The target was glutaredoxin from Gammaproteobacteria.

Target sequence: MSNIIIYTTAYCPYCVHAKRLLDSKTIEYTEISVGSDPTKRADMMQKSQRRTVPQIFNGDTHIGDCMELYGFESDGTLDKLLA

Starting nanobody, numbered sequentially along the chain: EVQVVESGGGLVQPGGSLRLSCAASGFTFGFGSRSVAWYRQAPGNQHERVAIILTGGEIHYRDSVKGRFTISRDNAKNTGYLQMNSLKSEDTAVYYCATHEDSPDTWDGAIYYWGQGTQVTVSS

All structures and binding effects described here were predicted by computation, and none was measured at the bench.

The first candidate changed the nanobody's glutamate 58 to asparagine and tryptophan 107 to aspartate. Glu58, in CDR2, had grazed the target's Thr61 and His62, while Trp107, in CDR3, had rested against its Arg41. Computed binding went up sharply, and this design became the parent. Asn58 stayed marginal, but Asp107 made a salt bridge with target Arg41, contact with Thr9 and a backbone hydrogen bond with Val53. The new charge pair probably helped, although the two mutations were not separated.

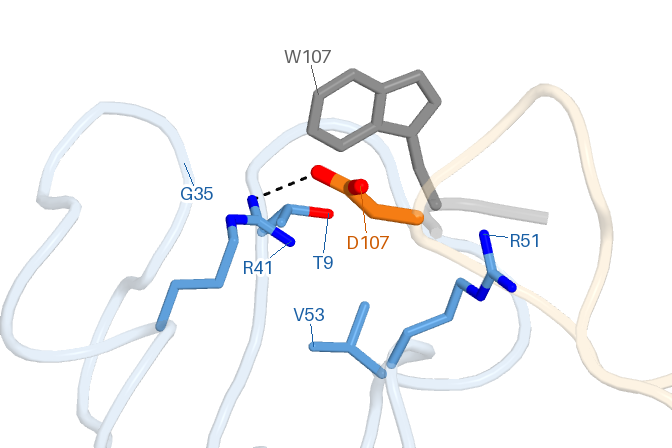
Tryptophan 107 to aspartate, with the old side chain gray, the new one orange, and target residues including Thr9, Arg41 and Val53 blue. These views use one predicted model apiece and draw its polar contacts as dashes; the text goes by what most predictions agree on, which may be fewer bonds.

Next came phenylalanine 31 to serine, in CDR1, with aspartate 107 back to tryptophan. Phe31 had leaned on target Arg51, and Asp107 had paired with target Arg41. This was expected to be a much weaker binder. No reliable bound structure emerged; losing the salt bridge was a plausible cause, though the missing ring could have contributed.

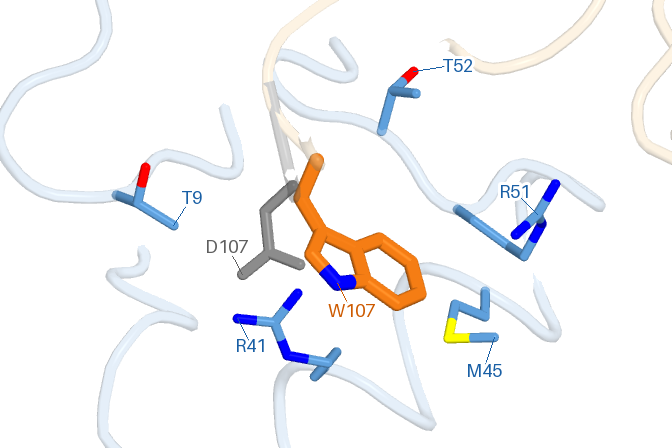
Aspartate 107 to tryptophan, near target Thr9, Arg41 and Met45.

The third candidate combined isoleucine 52 to valine with aspartate 108 to proline. Ile52, in CDR2, had sat against target Glu68 and Phe72, whereas Asp108, in CDR3, had only brushed the target loops around Cys12 and Thr52. The pair was predicted to destabilize the complex severely. Its geometry was uncertain, but valine may have loosened the packing, or proline distorted CDR3.

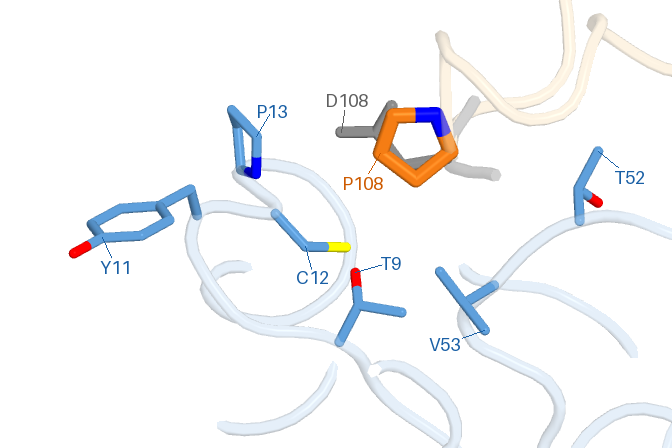
Aspartate 108 to proline, beside target Tyr11, Cys12 and Pro13.

Phenylalanine 29 to tyrosine was then tried with aspartate 108 to threonine. Both old residues had been peripheral, Phe29 of CDR1 near target Arg51 and Asp108 near target Cys12. Computed binding went up, and both mutations were carried forward. Tyr29 made no lasting contact and Thr108 just reached target Tyr14, but the nanobody's Thr106 gained contact with target Val53 and hydrogen bonds to Arg41 and the Arg51 backbone. The benefit may have been indirect, through a better-seated CDR3.

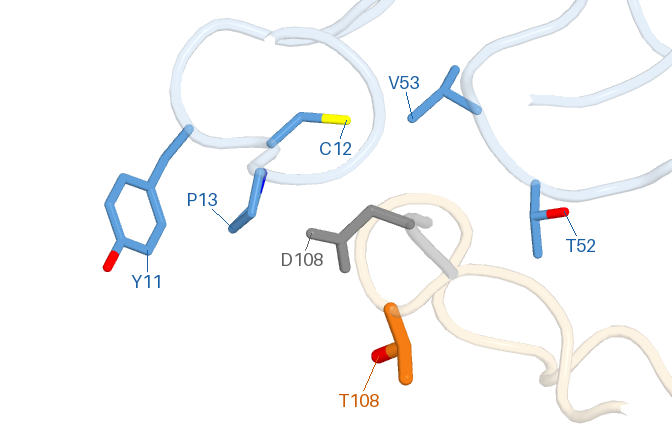
Aspartate 108 to threonine, with target Cys12, Pro13, Thr52 and Val53.

On this new parent, two CDR3 mutations followed: aspartate 105 to lysine and tyrosine 112 to phenylalanine. Asp105 had skimmed target Thr52, while Tyr112 had hydrogen-bonded to target Asp65 and Glu68 and lain against Met67. Computed binding fell steeply. The nanobody could not be placed with confidence. Phenylalanine lacks the hydroxyl that served both carboxylates, and lysine may also have been unwelcome near the target's arginines.

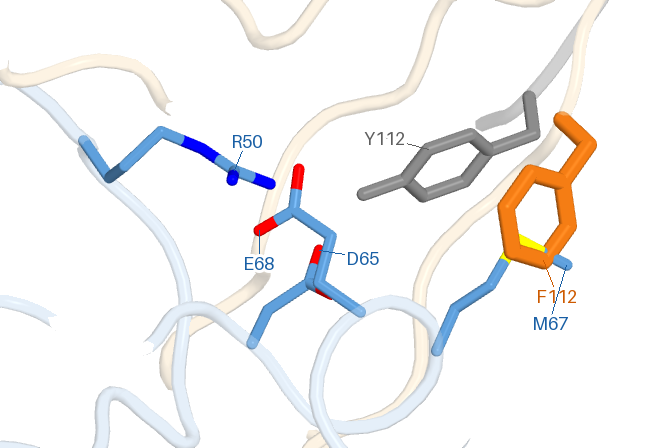
Tyrosine 112 to phenylalanine, overlaid on the parent's pose by target Asp65, Met67 and Glu68.

Another candidate took proline 104 to asparagine and tyrosine 112 to arginine. Pro104, in CDR3, had scarcely met target Arg51; Tyr112 had bridged target Asp65 and Glu68. The result was expected to be a weaker binder. Arg112 formed salt bridges with both acids but came close to target Arg50, and the nanobody's Thr106 lost its hydrogen bond to the target's Arg51 backbone. Repulsion between the arginines may have outweighed the new pairing.

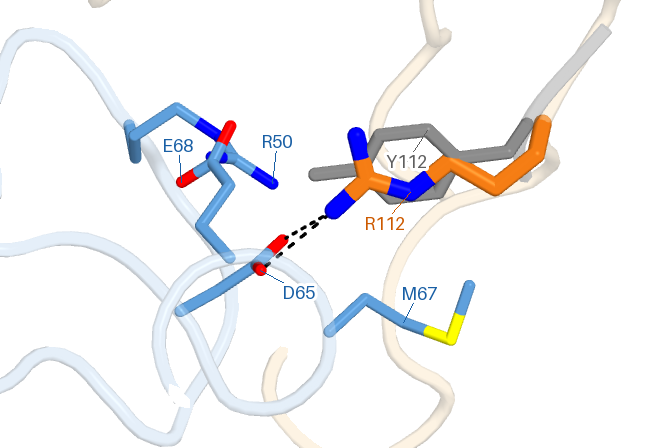
Tyrosine 112 to arginine, among target Arg50, Asp65 and Glu68.

Histidine 60 to valine came next, together with tyrosine 112 to phenylalanine. His60, in CDR2, had nestled against the target's helical Phe72 and Leu81, and Tyr112 had bonded to the two acids. The mutations were predicted to destabilize the complex greatly. There was no dependable structure, but a second loss with Phe112 added to the suspicion that the hydroxyl mattered.

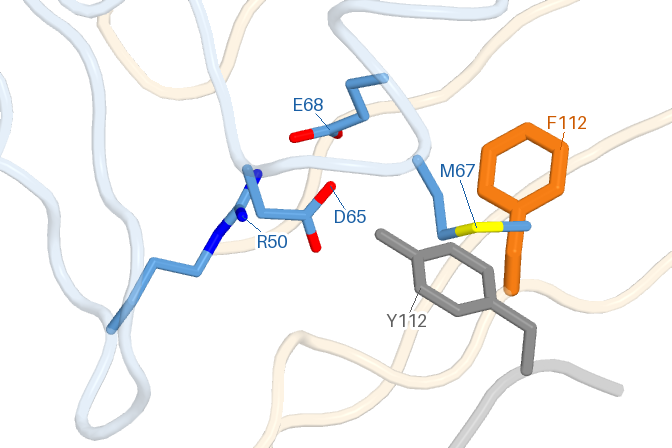
Tyrosine 112 to phenylalanine, facing target Asp65, Met67 and Glu68.

The eighth candidate changed aspartate 102 to arginine and aspartate 107 to proline. Asp102, in CDR3, had made a salt bridge with target Arg50 and a hydrogen bond to the Arg51 backbone; in this parent, Asp107 had hydrogen-bonded to target Thr9. Computed binding dropped a long way, with no clear binding mode. An arginine facing two target arginines was a likely liability, as was losing a backbone amide hydrogen to proline.

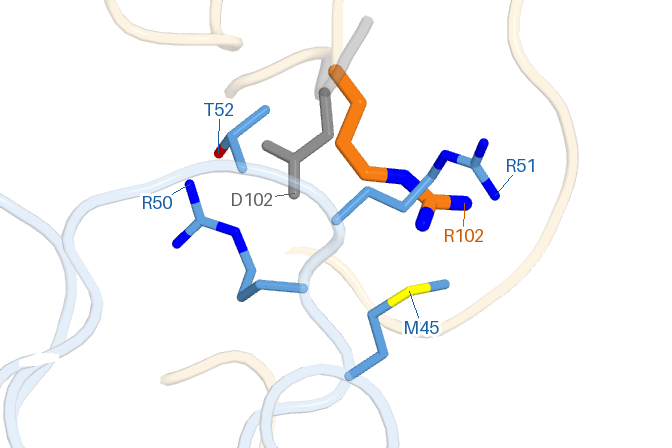
Aspartate 102 to arginine, overlaid on the parent's pose near target Arg50, Arg51 and Thr52.

Within CDR2, threonine 55 to asparagine was paired with histidine 60 to isoleucine. Thr55 had contacted target Gln49 and Arg50, and His60 target Phe72 and Leu81. A far weaker binder was expected. Without a trustworthy structure the cause remained open, though isoleucine, like valine, may have been a poor substitute for a flat, polar ring.

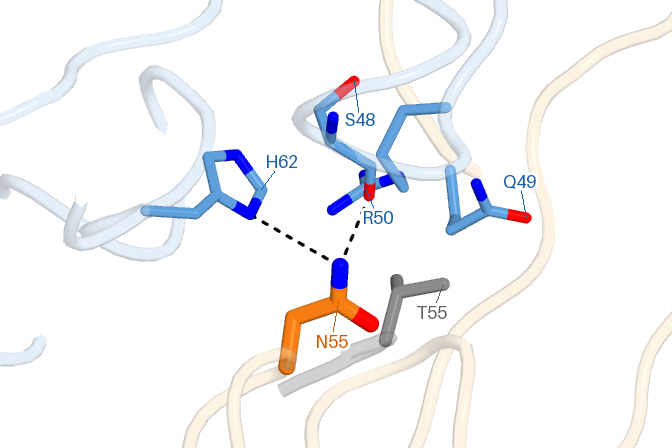
Threonine 55 to asparagine, alongside target Ser48, Gln49 and Arg50.

The same positions then changed differently, threonine 55 to glutamate and histidine 60 to glycine, again replacing side chains that had touched the target's Arg50 loop and Phe72 helix. Computed binding went down heavily. Glu55 gained a salt bridge to target Arg50, but the nanobody's Asp102 lost its own, pairing with target Arg51 instead. Gly60 hardly reached target Phe72. The new charge pairs apparently could not make up for the lost packing.

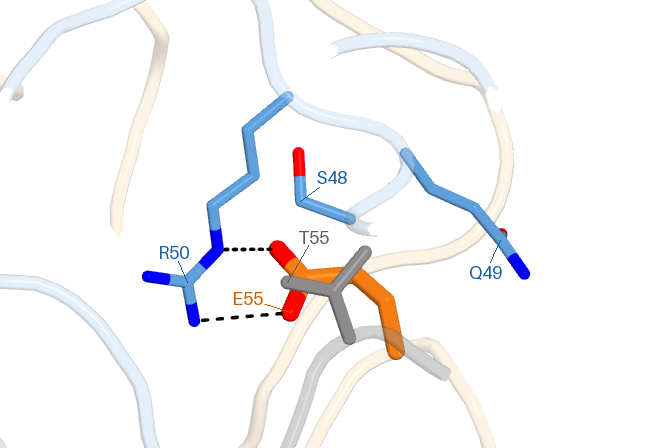
Threonine 55 to glutamate, next to target Ser48, Gln49 and Arg50.

Proline 104 to aspartate and tyrosine 112 to serine followed. Pro104 had lain at the fringe of target Arg51, and Tyr112 had engaged target Asp65, Met67 and Glu68. Together they were predicted to destabilize the complex strongly. No convincing arrangement was found; serine keeps a hydroxyl, but was probably too short to deliver it to the acids.

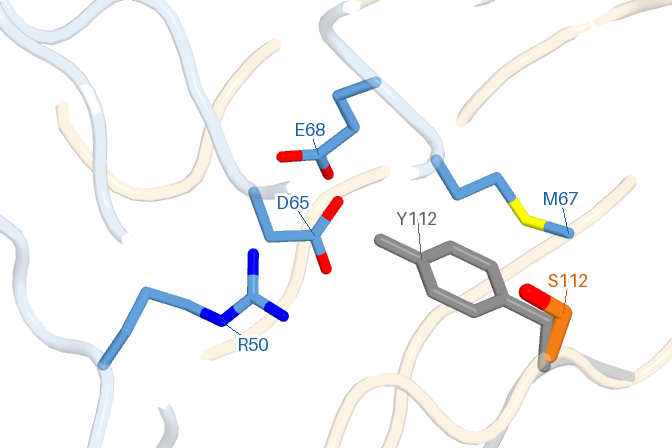
Tyrosine 112 to serine, overlaid on the parent's pose with target Asp65, Met67 and Glu68.

The twelfth candidate carried histidine 60 to tryptophan and tyrosine 112 to arginine. His60 had covered target Phe72 and Leu81, and Tyr112 the target's acidic pair. It was expected to be a much weaker binder, and its placement was unresolved. Arg112 had cost less alongside Asn104, which hinted that the bulky tryptophan added a penalty.

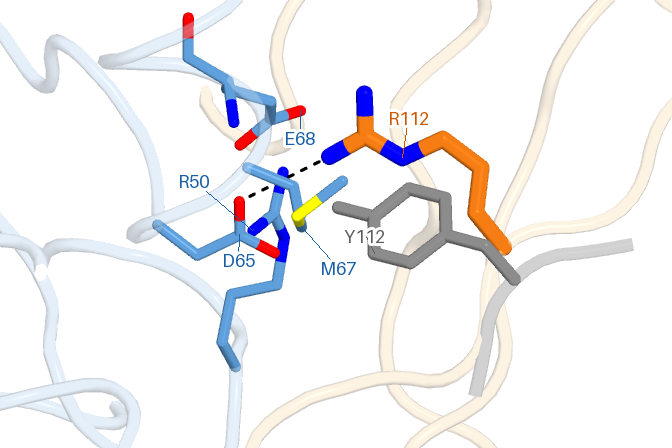
Tyrosine 112 to arginine, near target Arg50, Asp65, Met67 and Glu68.

Isoleucine 52 to lysine was combined with aspartate 102 to glutamate. Ile52 had pressed on target Glu68 and Phe72, and Asp102 had held the target loop from Arg50 to Thr52. Computed binding went far down. Glu102 kept the salt bridge to target Arg50 and Lys52 made one with target Glu68, but the nanobody's Ser35 and Leu54 lost their contacts with Glu68. Burying a lysine there may have disrupted more than the charge pair repaid.

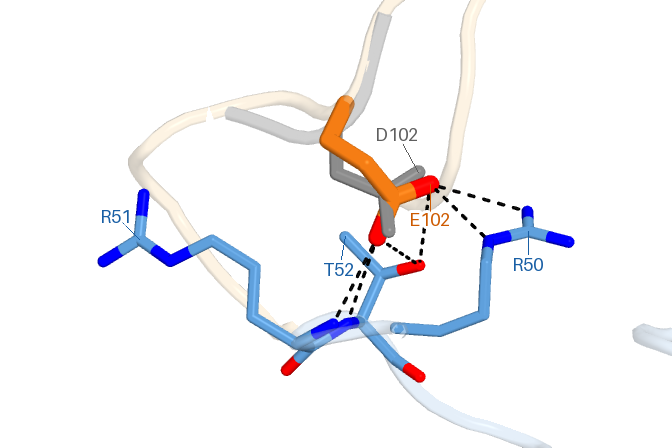
Aspartate 102 to glutamate, against target Arg50, Arg51 and Thr52.

Then came glycine 56 to tyrosine and histidine 60 to phenylalanine, both in CDR2. Gly56 had grazed target Gln49, while His60 had rested on target Phe72 and Leu81. The pair was predicted to destabilize the complex substantially. Phe60 kept both partners and Tyr56 lay against target Gln49, which lost its hydrogen bond with the nanobody's Ser33. These modest changes did not explain so large a drop.

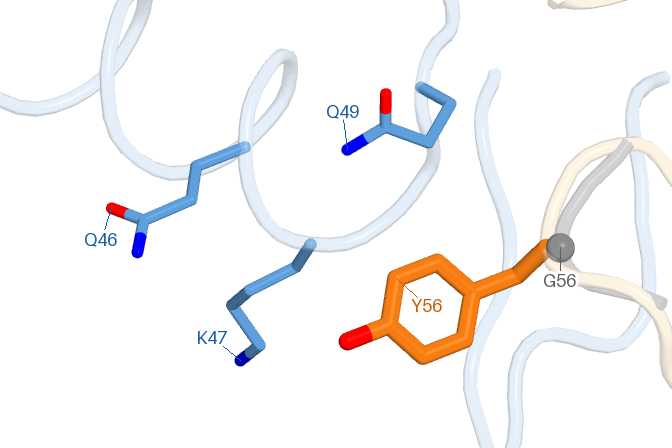
Glycine 56 to tyrosine, by target Gln46, Lys47 and Gln49.

Serine 35 to leucine was tried with threonine 55 to tyrosine. Ser35, in CDR1, had hydrogen-bonded to target Glu68, and Thr55 had touched target Gln49 and Arg50. Computed binding plunged, and no credible complex was obtained. Leucine could not supply that hydrogen bond, and either larger side chain might have crowded the interface.

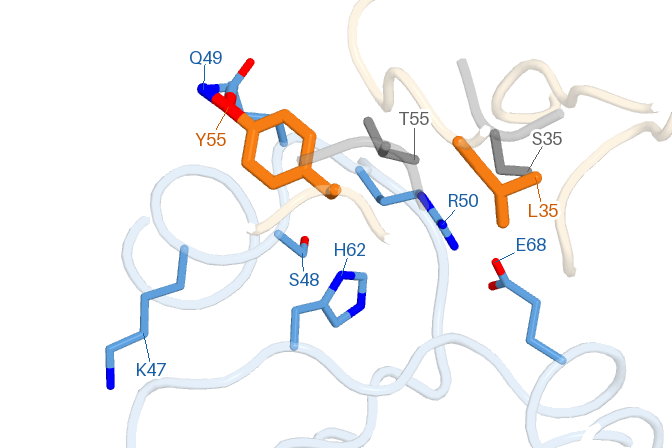
Threonine 55 to tyrosine and serine 35 to leucine, with target Gln49, Arg50 and Glu68.

The sixteenth candidate changed threonine 55 to serine and glycine 56 to serine. Thr55 had sat against target Gln49 and Arg50, with Gly56 at the edge of Gln49. These mutations were predicted to stabilize the complex, and the design became the parent. Both serines hydrogen-bonded to the backbone of target Ser48, Ser56 also bonded to target His62, and the nanobody's Phe31 gained contacts with target Met45, Gln49 and Arg50. Small polar residues seemed to let CDR2 fit closely, though neither could be credited alone.

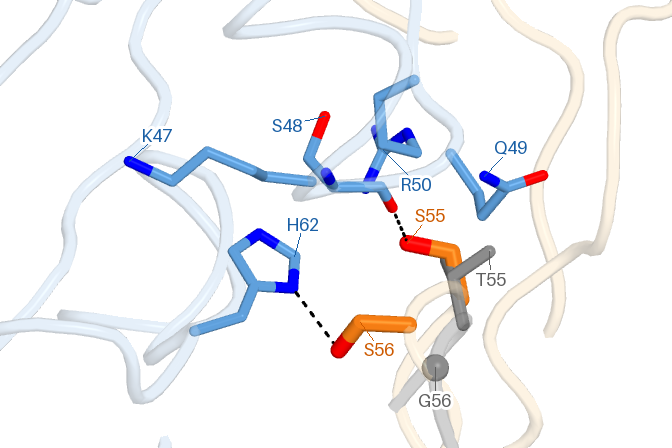
Threonine 55 to serine and glycine 56 to serine, beside target Ser48, Gln49 and His62.

Phenylalanine 31 to serine was next paired with aspartate 102 to glutamate. Phe31 had spanned target Met45, Gln49, Arg50 and Arg51, and Asp102 had gripped target Arg50 through Thr52. Computed binding was about unchanged, so the parent stayed. Ser31 made no persistent contact, while Glu102 preserved the salt bridge and added a hydrogen bond to the target's Thr52 backbone. Either the ring contributed little or glutamate offset its loss. The result also pointed toward Lys52 as the problem in the earlier glutamate candidate.

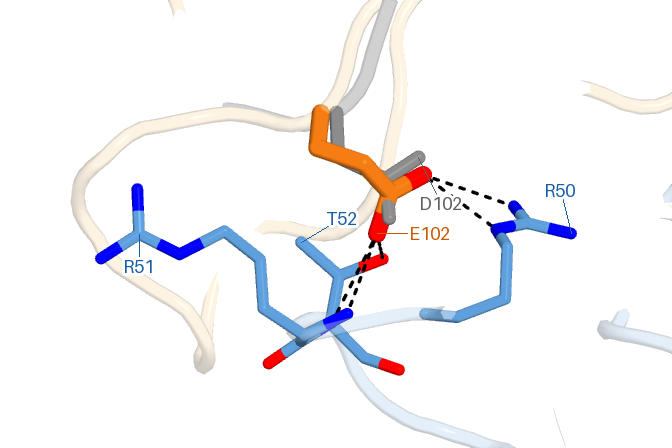
Aspartate 102 to glutamate, along target Arg50, Arg51 and Thr52.

Histidine 100 to phenylalanine and aspartate 102 to serine altered two CDR3 neighbors of target Arg50: His100 had lain against it, and Asp102 had balanced its charge. This candidate was expected to be a far weaker binder. Its contacts could not be read reliably, but removing the acid was a plausible cause, since neither serine nor arginine could keep that salt bridge.

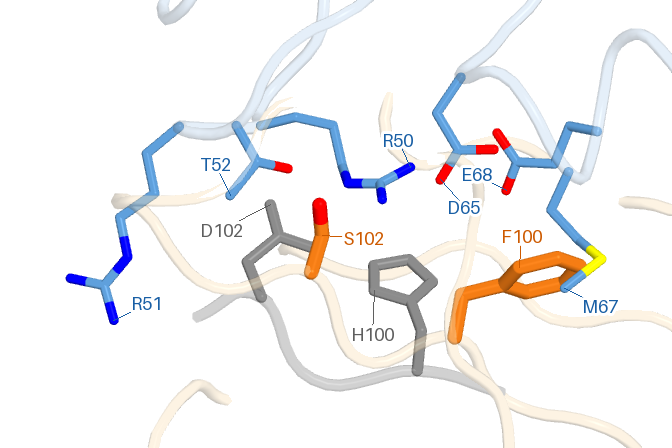
Aspartate 102 to serine and histidine 100 to phenylalanine, overlaid on the parent's pose near target Arg50, Thr52 and Glu68.

Aspartate 102 to glutamate was also combined with threonine 106 to isoleucine. Asp102 had paired with target Arg50, and Thr106 had hydrogen-bonded to target Arg41 and, through its backbone, to Val53. Computed binding held roughly level, and the parent was kept. Glu102 retained the salt bridge. Ile106 lost the bond to target Arg41 but kept the backbone bond and touched target Thr9 and Thr52, while the nanobody's Phe31 lost much of its packing. Gains and losses may have cancelled.

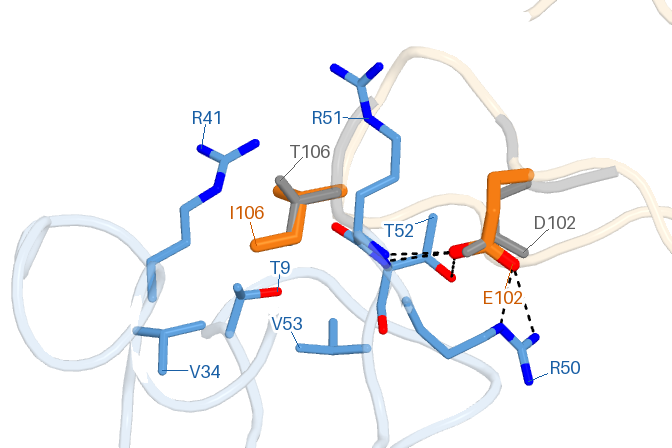
Threonine 106 to isoleucine and aspartate 102 to glutamate, among target Thr9, Arg41, Arg50 and Val53.

The best design overall was therefore the sixteenth candidate, which differed from the start by Tyr29, Ser55, Ser56, Asn58, Asp107 and Thr108. Its interface was modelled with confidence, and it was expected to be a much stronger binder than the starting nanobody.

Final sequence: EVQVVESGGGLVQPGGSLRLSCAASGFTYGFGSRSVAWYRQAPGNQHERVAIILSSGNIHYRDSVKGRFTISRDNAKNTGYLQMNSLKSEDTAVYYCATHEDSPDTDTGAIYYWGQGTQVTVSS

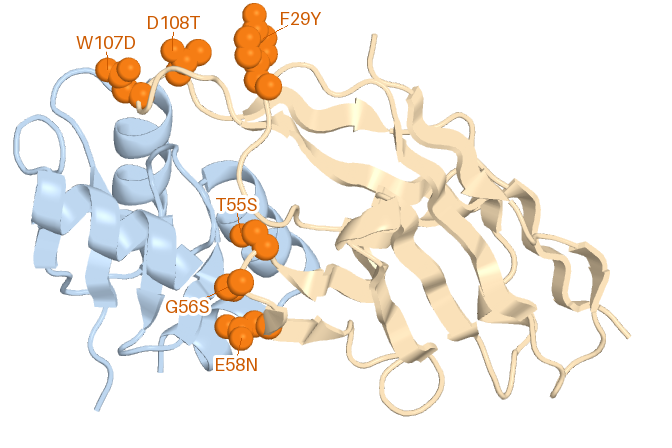
The final complex, with the target pale blue, the nanobody pale orange and the side chains that differ from the start as orange spheres.

The predictions favored a binder that matched both the basic and the acidic parts of this target. On the basic side, they favored an acid at nanobody position 102, aspartate or glutamate, paired with target Arg50, with His100 alongside. The largest gain came with aspartate replacing tryptophan at 107, although its salt bridge to target Arg41 did not persist in the final model. Position 106 held the backbone of target Val53 as either threonine or isoleucine. On the acidic side, neutral hydrogen-bond donors fared best, with Tyr112 serving target Asp65 and Glu68, and Ser35 also reaching Glu68.

Around target Phe72, the favored design kept Ile52, His60 and the framework's Arg49, which paired with target Asp75. Small polar residues at nanobody positions 55 and 56 suited the target's Ser48 and His62. Because mutations always came in pairs, individual blame remained an inference, but the predictions argued against positive charge at nanobody positions 52, 102 or 112, bulk at 35, 55 or 56, proline at 107 or 108, and every replacement tried for His60 or Tyr112.